Client: What is the starting design, and how does it sit on its target?

Consultant: It is a nanobody against a ferredoxin, or possibly one domain of it, from a Candidatus Aenigmatarchaeota archaeon. Every structure and outcome here is an in silico prediction, with binding judged from a modelled interface.

Client: These are the sequences, numbered sequentially rather than by an antibody scheme.

Target: MSQNINEKYEHDRAARKTFKLRIIYNKKGCIAAGHCVLSDPYDFTLDEEFKADLKESKEGEGAQKGVFFKDIETTEPHLVMNAARTCTPKVIAVMDLETGKRIA

Starting nanobody: QVQLQESGGGLVQAGGSLRLSCAASGTISRIGISGWYRQAPGKEREFVATIRSDGIAHYADSVKGRFTISRDNAKNTVYLQMNSLKPEDTAVYYCAVIEVLRGGSYSTYPYWGQGTQVTVSS

Co-folded model of the target and the binder:
Amino acid sequence: MSQNINEKYEHDRAARKTFKLRIIYNKKGCIAAGHCVLSDPYDFTLDEEFKADLKESKEGEGAQKGVFFKDIETTEPHLVMNAARTCTPKVIAVMDLETGKRIA
Amino acid sequence: QVQLQESGGGLVQAGGSLRLSCAASGTISRIGISGWYRQAPGKEREFVATIRSDGIAHYADSVKGRFTISRDNAKNTVYLQMNSLKPEDTAVYYCAVIEVLRGGSYSTYPYWGQGTQVTVSS
């Protein structure tokens, strides 16, 4: 699934397009391995327990407590997509806001 | 400013071993998390291993049991011991470091090395 989308985004990245993405991060699933911060330091930082925090995000309510949401505009979508790829799909999801599709 | 230099790459026969080093130079207070990633031609960069400052390490399934990440805080150096190498381990290997600054905050951006080539022939 994500590799076909990656080919589209690599082409669009070469043309320096701006992408509108939603990052969905489930902090409860973080194993404190540092992958997402190493892959995408613009969106993620470490807390004192080595868990990632999604910078400038909003926490969900009710059943979504512990899940964080952030909308970004970027010319480098591969950074957050790589972060999501190195984690399980339950930890980080990336949605393309223009197509409505999950891209990582 | 911190600069990272990988070394220890090269050509090795399948089943062989290599030890990669990643030396941090410049003014660095403490390594918080460091890791190794690799990228083969035509493929995306992939996670290999990370190690936290408390010594806890994580590995990709494809290298678990064969590779060992370690660190020497006195030398600001991170190592990757690669044993039982296979042709599919052929890639450019990159190290990365997130610094813990004075006061306990983390550096805004990880430092990345320039990469070292590992080629495993069959």
């Amino acid at each position: 699934m994500s590799q076909n989308i990656n080919e589209k985004y690599e082409h669009d990245r070469a043309a320096r397009k701006t992408f509108k993405l939603r990052i969905i991060y489930n902090k409860k699933g973080c194993i404190a391995a540092g992958h997402c911060v190493l892959s995408d330091p613009y969106d993620f930082t470490l807390d004192e327990e080595f868990k990632a925090d999604l910078k400038e995000s909003k926490e969900g309510e009710g059943a979504q407590k512990g899940v964080f949401f952030k909308d970004i505009e970027t010319t480098e979508p591969h950074l957050v997509m790589n972060a999501a790829r190195t984690c399980t799909p339950k930890v980080i999801a990336v949605m393309d806001l223009e197509t409505g599709k999950r891209i990582a | 400013q911190v600069q990272l230099q990988e070394s220890g790459g090269g050509l090795v026969q399948a089943g062989g071993s290599l030890r990669l080093s990643c030396a941090a130079s410049g003014t660095i207070s403490r390594i918080g998390i460091s890791g190794w990633y690799r990228q083969a031609p035509g493929k995306e960069r992939e996670f290999v291993a990370t190690i936290r400052s408390d010594g806890i390490a994580h590995y990709a399934d494809s290298v678990k049991g064969r590779f060992t990440i370690s660190r020497d805080n006195a030398k600001n150096t991170v190592y990757l011991q690669m044993n039982s190498l296979k042709p599919e381990d052929t890639a450019v290997y990159y190290c990365a470091v997130i610094e813990v600054l004075r006061g306990g905050s983390y550096s805004t951006y990880p430092y990345w090395g320039q990469g070292t080539q590992v080629t495993v022939s069959s």

Consultant: The binder's Ile33 in CDR1 rests on target Leu46 and Phe50. In CDR2, Thr50 and Arg52 hydrogen-bond to the target backbone, and Arg52 also meets Phe50. From CDR3, Ile98 covers target Val37, Leu38 and Leu46, while Pro110 lies against Leu38 and Pro41. Framework Glu44 forms a salt bridge with target Arg85.

Client: What does Thr50→Trp do in CDR2?

Consultant: It ranks far worse than the start, which remains the incumbent. Threonine hydrogen-bonds to the backbone of target Ala33, whereas the variant has no reliable pose. The bulky indole probably cannot fit there.

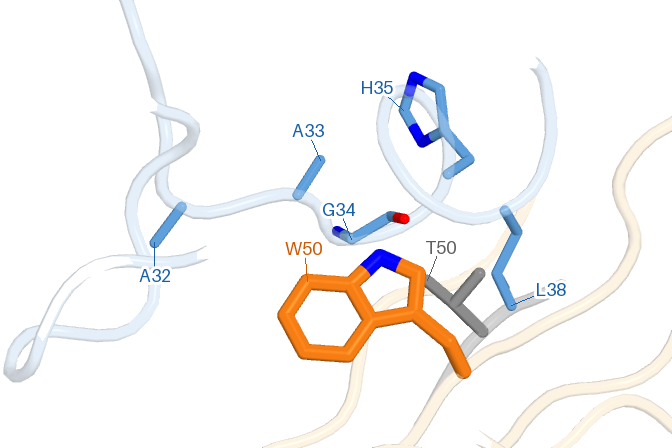
Thr50→Trp is shown by target Ala33 and His35, with the old side chain gray, the new one orange and target residues blue. Dashes in these pictures mark polar contacts in a single prediction; the discussion ignores those that don't recur across predictions.

Client: And Tyr106→Arg in CDR3?

Consultant: This ranks better and becomes the incumbent. Tyrosine lay on target Leu46; in a shifted pose, arginine lies against Asp47 and makes a backbone hydrogen bond to Thr45. Binder Tyr37 and Thr108 gain hydrogen bonds to target His35 and Thr45, while Tyr109 leaves Pro41 and Tyr42. A positive charge plausibly suits this acidic stretch.

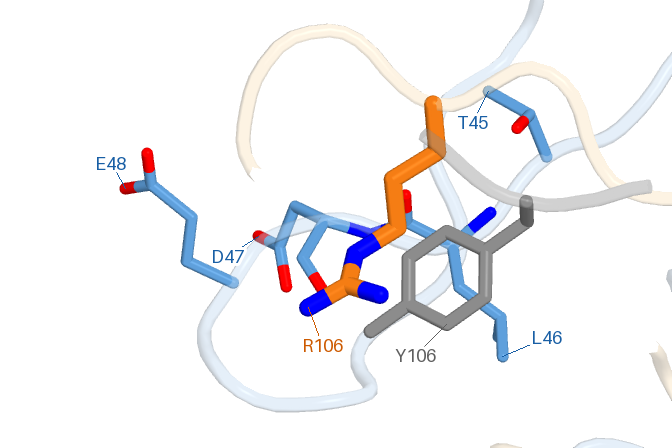
Tyr106→Arg appears near target Thr45 and Asp47, with the old binder laid onto the new pose.

Client: How about Ile33→Leu with Arg52→Asn?

Consultant: The pair ranks lower and is dropped. Leu33 gives up target Leu46 and Phe50 and only grazes Ala32 through Gly34, while Asn52 loses Phe50. Weaker cover of that hydrophobic patch may be the cost.

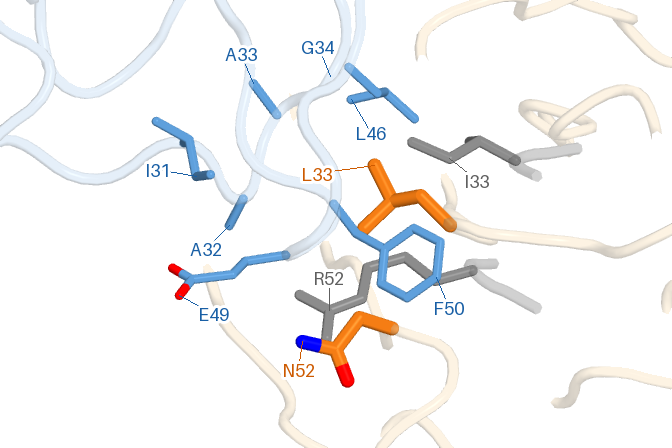
Ile33→Leu and Arg52→Asn are shown near target Leu46 and Phe50.

Client: What comes of Arg52→Glu with Ile98→Ala?

Consultant: They underperform badly in silico, and no dependable pose emerges. Arg52 lay on target Phe50, and Ile98 on Gly34, Val37, Leu38 and Leu46. Either the charge reversal or the loss of hydrophobic bulk could be responsible.

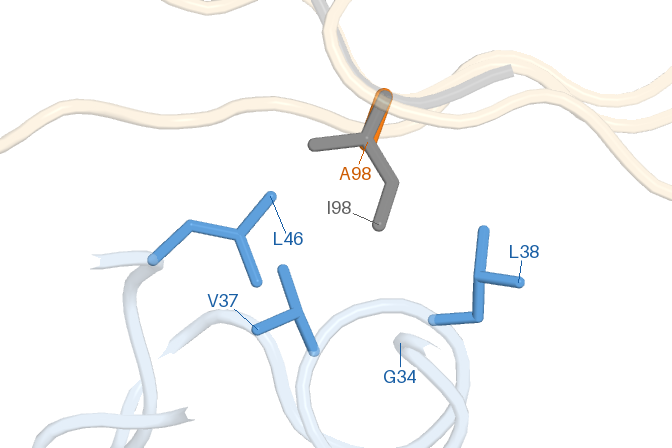
Ile98→Ala is overlaid on the earlier pose beside target Val37, Leu38 and Leu46.

Client: And Leu101→Gln in CDR3?

Consultant: It ranks about level, so the incumbent stays. Neither side chain holds a lasting contact with the target, which may explain the tolerance, although binder Arg106 loses its backbone bond to target Thr45.

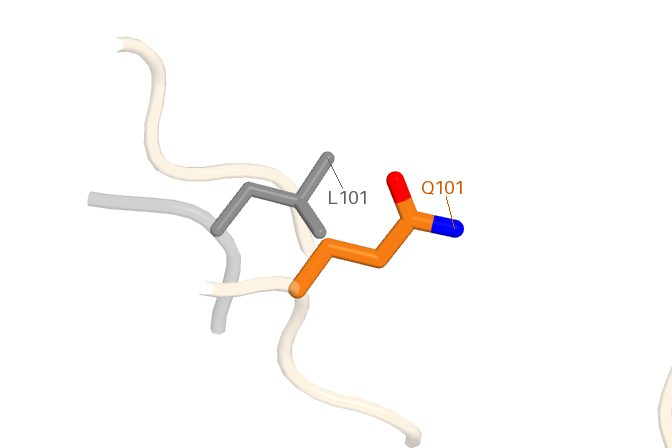
Leu101→Gln is shown with no target residue close enough to draw.

Client: What about Ile33→Ser with Arg52→Phe?

Consultant: That step ranks far lower, and its placement is uncertain. Both original residues touched target Phe50. Serine offers little nonpolar surface and phenylalanine removes a charge, but their effects cannot be separated.

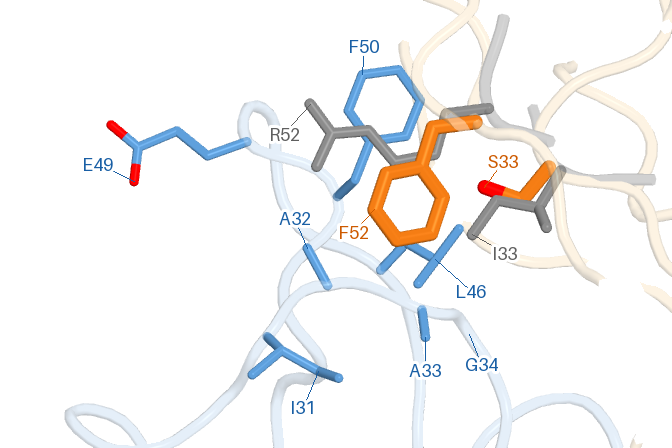
Ile33→Ser and Arg52→Phe are overlaid on the earlier pose near target Leu46 and Phe50.

Client: And Arg52→Asn alone?

Consultant: It ranks worse, so this substitution is costly even without Leu33. Asparagine still touches target Phe50, and the backbone bond to Thr45 passes from binder Arg106 to Ser105. Those contacts explain little; arginine's reach or charge may matter.

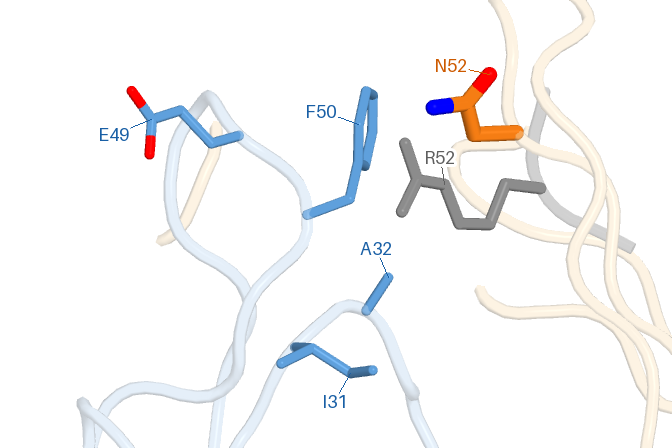
Arg52→Asn is shown near target Glu49 and Phe50.

Client: How do Ile33→Thr, Arg52→Phe and Arg106→Met fare?

Consultant: Together they rank much worse, without a trustworthy pose. The original residues met target Leu46, Phe50, Thr45 and Asp47. Losing two positive charges near an acidic surface may hurt, as may a more polar residue at binder position 33.

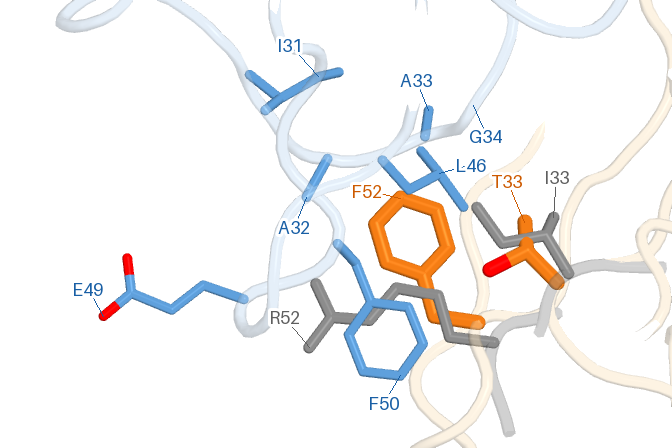
Arg52→Phe and Ile33→Thr are overlaid on the earlier pose by target Leu46, Glu49 and Phe50.

Client: What does Ile33→Glu do by itself?

Consultant: The design ranks far lower and cannot be placed with confidence. A carboxylate replaces the hydrocarbon that lay on target Leu46 and Phe50, and burying a charge there is probably expensive.

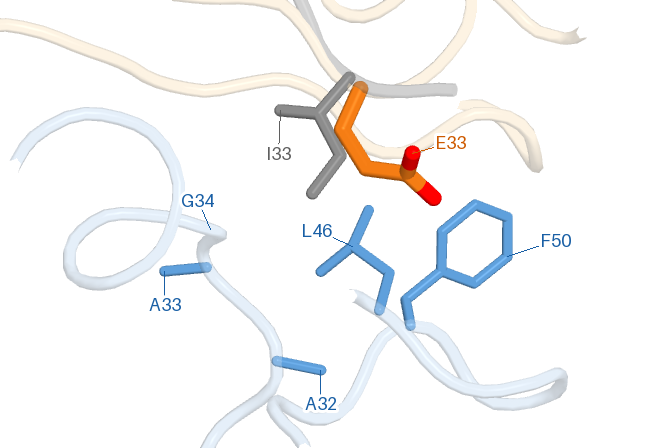
Ile33→Glu is overlaid on the earlier pose beside target Leu46 and Phe50.

Client: And Arg52→Ile, Asp54→Phe and Gly104→Asn?

Consultant: These underperform heavily in silico, leaving the pose unresolved. Binder Arg52 and Asp54 both met target Phe50, while Gly104 had no stable contact. Making CDR2 more hydrophobic is apparently not enough, though the CDR3 substitution could share the blame.

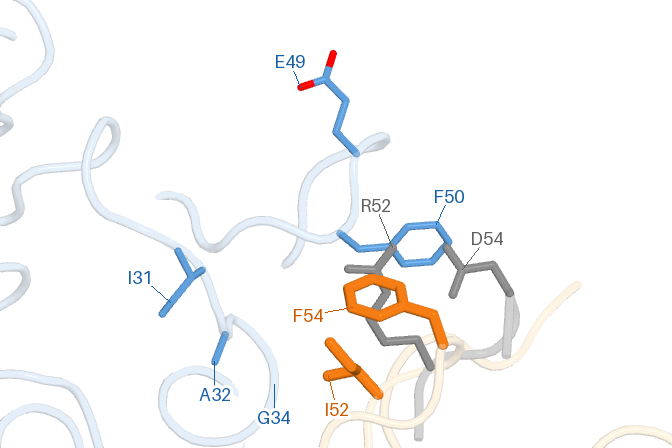
Arg52→Ile and Asp54→Phe are shown near target Ala32 and Phe50.

Client: What about Asp54→Glu, Gly104→Leu and Pro110→Lys?

Consultant: The combination ranks far worse, with no reliable pose. Lysine puts a charge where proline lay on nonpolar target Leu38 and Pro41. That is one possible cause, alongside disturbing Asp54's contact with target Phe50 or losing glycine's flexibility.

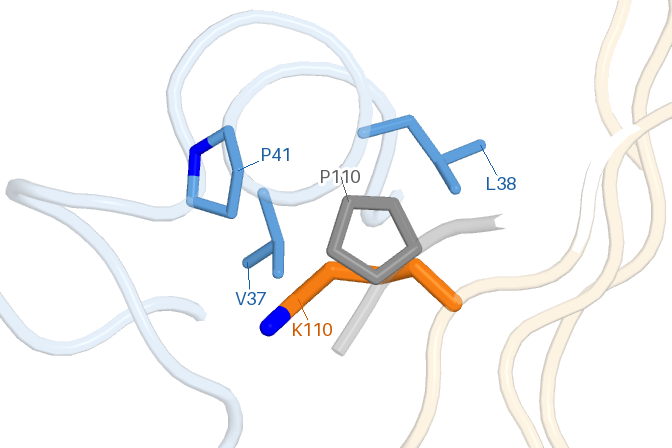
Pro110→Lys is shown by target Val37, Leu38 and Pro41.

Client: And Ile98→Val, Thr108→Ile and Pro110→Glu, all in CDR3?

Consultant: They rank lower, and the pose is uncertain. Valine shortens the side chain over target Val37 and Leu38, isoleucine removes the hydroxyl of a residue bonded to Thr45, and glutamate brings charge toward Pro41. Any of these might contribute.

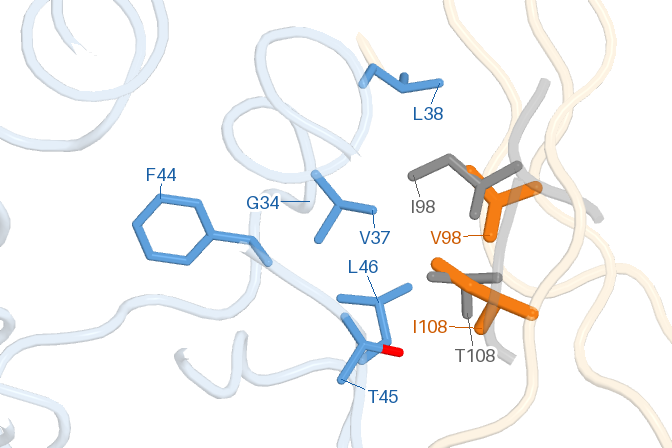
Thr108→Ile and Ile98→Val are shown near target Leu38, Thr45 and Leu46.

Client: How does Ile31→Lys with Gly32→Ser in CDR1 compare?

Consultant: It outperforms the incumbent in silico and replaces it, keeping Arg106. Binder Ile31 had no stable contact, but lysine hydrogen-bonds to the backbone of target Glu48 and lies on Phe50. Ser32, like glycine, only brushes Phe50. Binder Val100 gains target Leu46 and Glu48, while Tyr37 loses its bond to His35. The contacts point toward lysine, but neither substitution is tried alone.

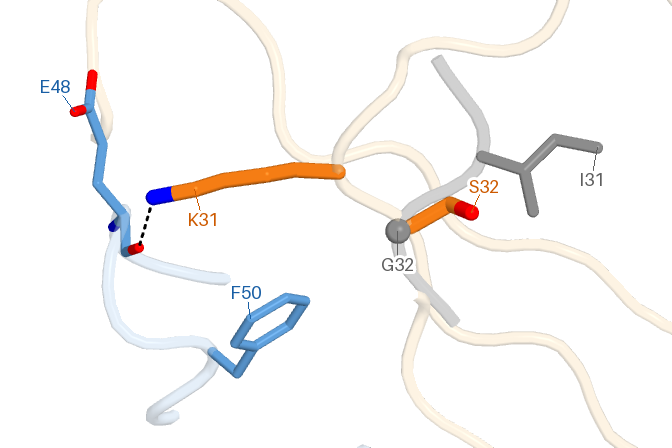
Ile31→Lys and Gly32→Ser appear by target Glu48 and Phe50, with the old binder laid onto the new pose.

Client: What about Ile33→Leu with Leu101→Gln?

Consultant: The ranking is essentially unchanged, and the pair is not kept. Leu33 retains target Leu46 and trades Phe50 for Gly34 and Leu38. Gln101, unlike the leucine before it, touches target Thr45 and pairs backbone to backbone with Leu46. Binder Ile98 loses target Leu46, so gains and losses may cancel.

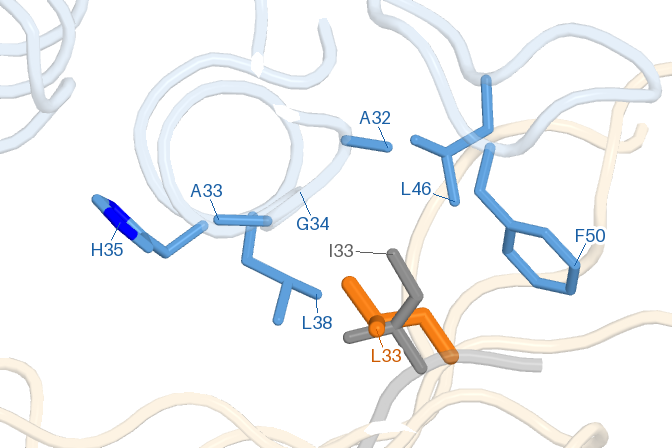
Ile33→Leu is shown among target Gly34, Leu38, Leu46 and Phe50.

Client: And Ser105→Thr in CDR3?

Consultant: It ties, more or less, with the incumbent, which stays. Neither residue engages the target consistently, so the extra methyl group probably has little to act on.

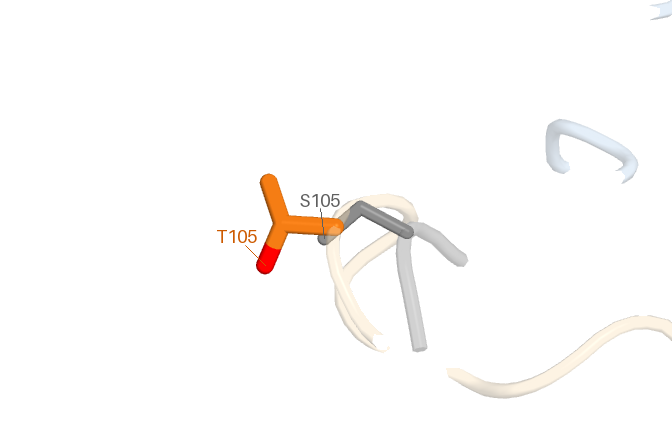
Ser105→Thr is shown with no target residue within drawing range.

Client: What happens with Arg52→Leu, Gly104→Tyr and Arg106→Lys?

Consultant: They rank much lower. Leu52 keeps target Phe50 but loses Ala32, Tyr104 finds no steady partner, and Lys106 merely skims Thr45 where arginine made a backbone hydrogen bond. Binder Pro110 also leaves target Leu38. The interface seems to loosen in several places, with no single cause identifiable.

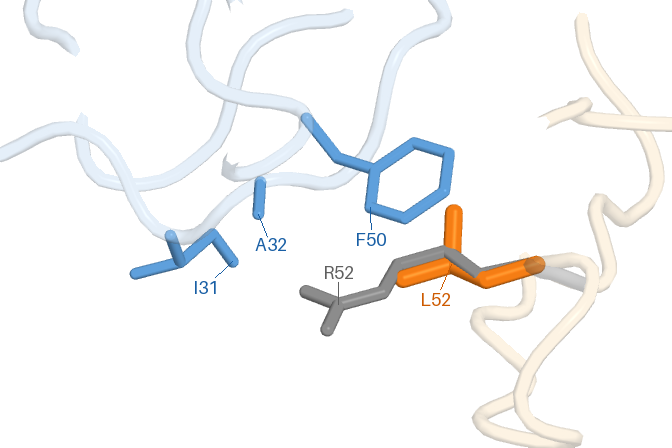
Arg52→Leu is shown near target Ile31, Ala32 and Phe50.

Client: And Ile33→Leu, Leu101→Gln and Pro110→Tyr?

Consultant: This step ranks far higher, and all three enter the incumbent. Leu33 keeps target Leu46 but not Phe50, Gln101 gains a backbone pairing with Leu46, and Tyr110 covers Leu38 and Pro41 as proline did. Binder Ala96 regains target Leu38, while Thr50 loses its bond to Ala33. Since the first two substitutions together were neutral, Tyr110 makes the difference in this background, perhaps by offering a broader nonpolar face.

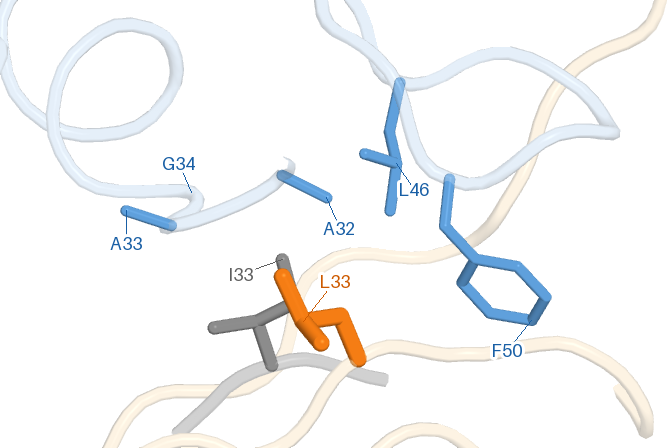
Ile33→Leu is shown beside target Gly34, Leu46 and Phe50.

Client: What about Arg52→Lys, Asp54→Tyr and Ile98→Arg?

Consultant: They rank far worse, yield no credible pose and are discarded. Arg52 lay on target Phe50, which Asp54 only grazed. Arg98 would bring charge into Ile98's hydrophobic seat on target Val37, Leu38 and Leu46, a plausible cause but not an isolated one.

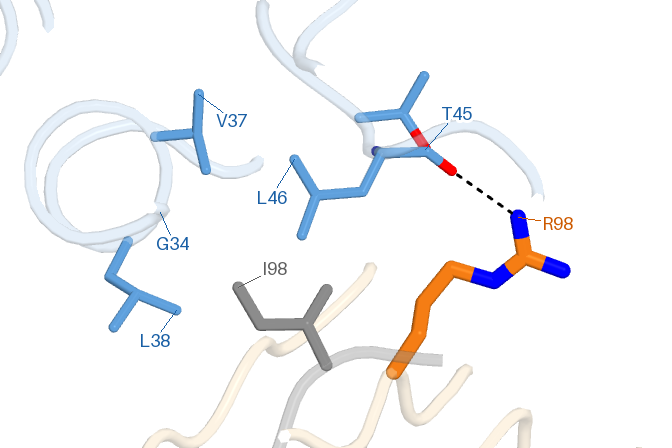
Ile98→Arg is shown among target Val37, Leu38 and Leu46.

Client: Which design is best overall?

Consultant: The one carrying Ile31→Lys, Gly32→Ser, Ile33→Leu, Leu101→Gln, Tyr106→Arg and Pro110→Tyr. It ranks far above the start, with a confidently predicted interface.

Its sequence is: QVQLQESGGGLVQAGGSLRLSCAASGTISRKSLSGWYRQAPGKEREFVATIRSDGIAHYADSVKGRFTISRDNAKNTVYLQMNSLKPEDTAVYYCAVIEVQRGGSRSTYYYWGQGTQVTVSS

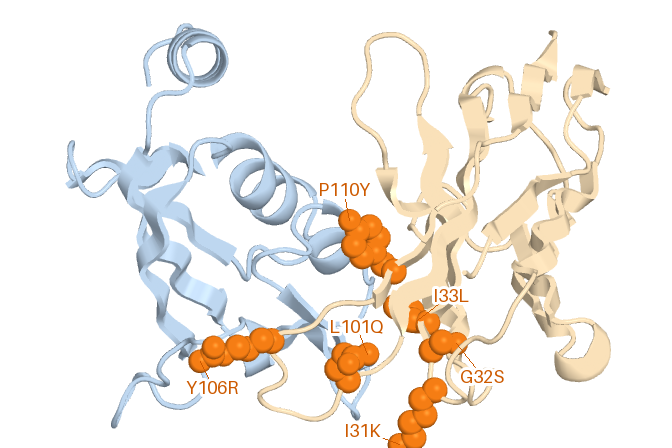
The whole complex shows the target in pale blue and the binder in pale orange, with side chains that differ from the start as orange spheres.

Client: So what does this target want from a binder?

Consultant: The predictions favor hydrophobic cover for target Val37, Leu38, Pro41, Leu46 and Phe50. That means isoleucine or leucine at binder position 33, isoleucine at 98, valine at 100 and, alongside Leu33 and Gln101, tyrosine at 110.

Around that patch they favor polar partners. In the best model, binder Arg106 forms a salt bridge with target Glu56, Glu44 another with Arg85, and Gln101, Ser107 and Thr108 hydrogen-bond along the target's Phe44 to Leu46 strand. Lys31 with Ser32 helps the ranking, though neither is a steady contact in that model. Arg52 is worth keeping on target Phe50: every variant replacing it ranks lower, although only asparagine is tried alone.

The clearest things to avoid are tryptophan at binder position 50 and glutamate at 33. Shrinking or charging position 98, or charging 110, also looks unfavorable, but that evidence comes only from combined substitutions.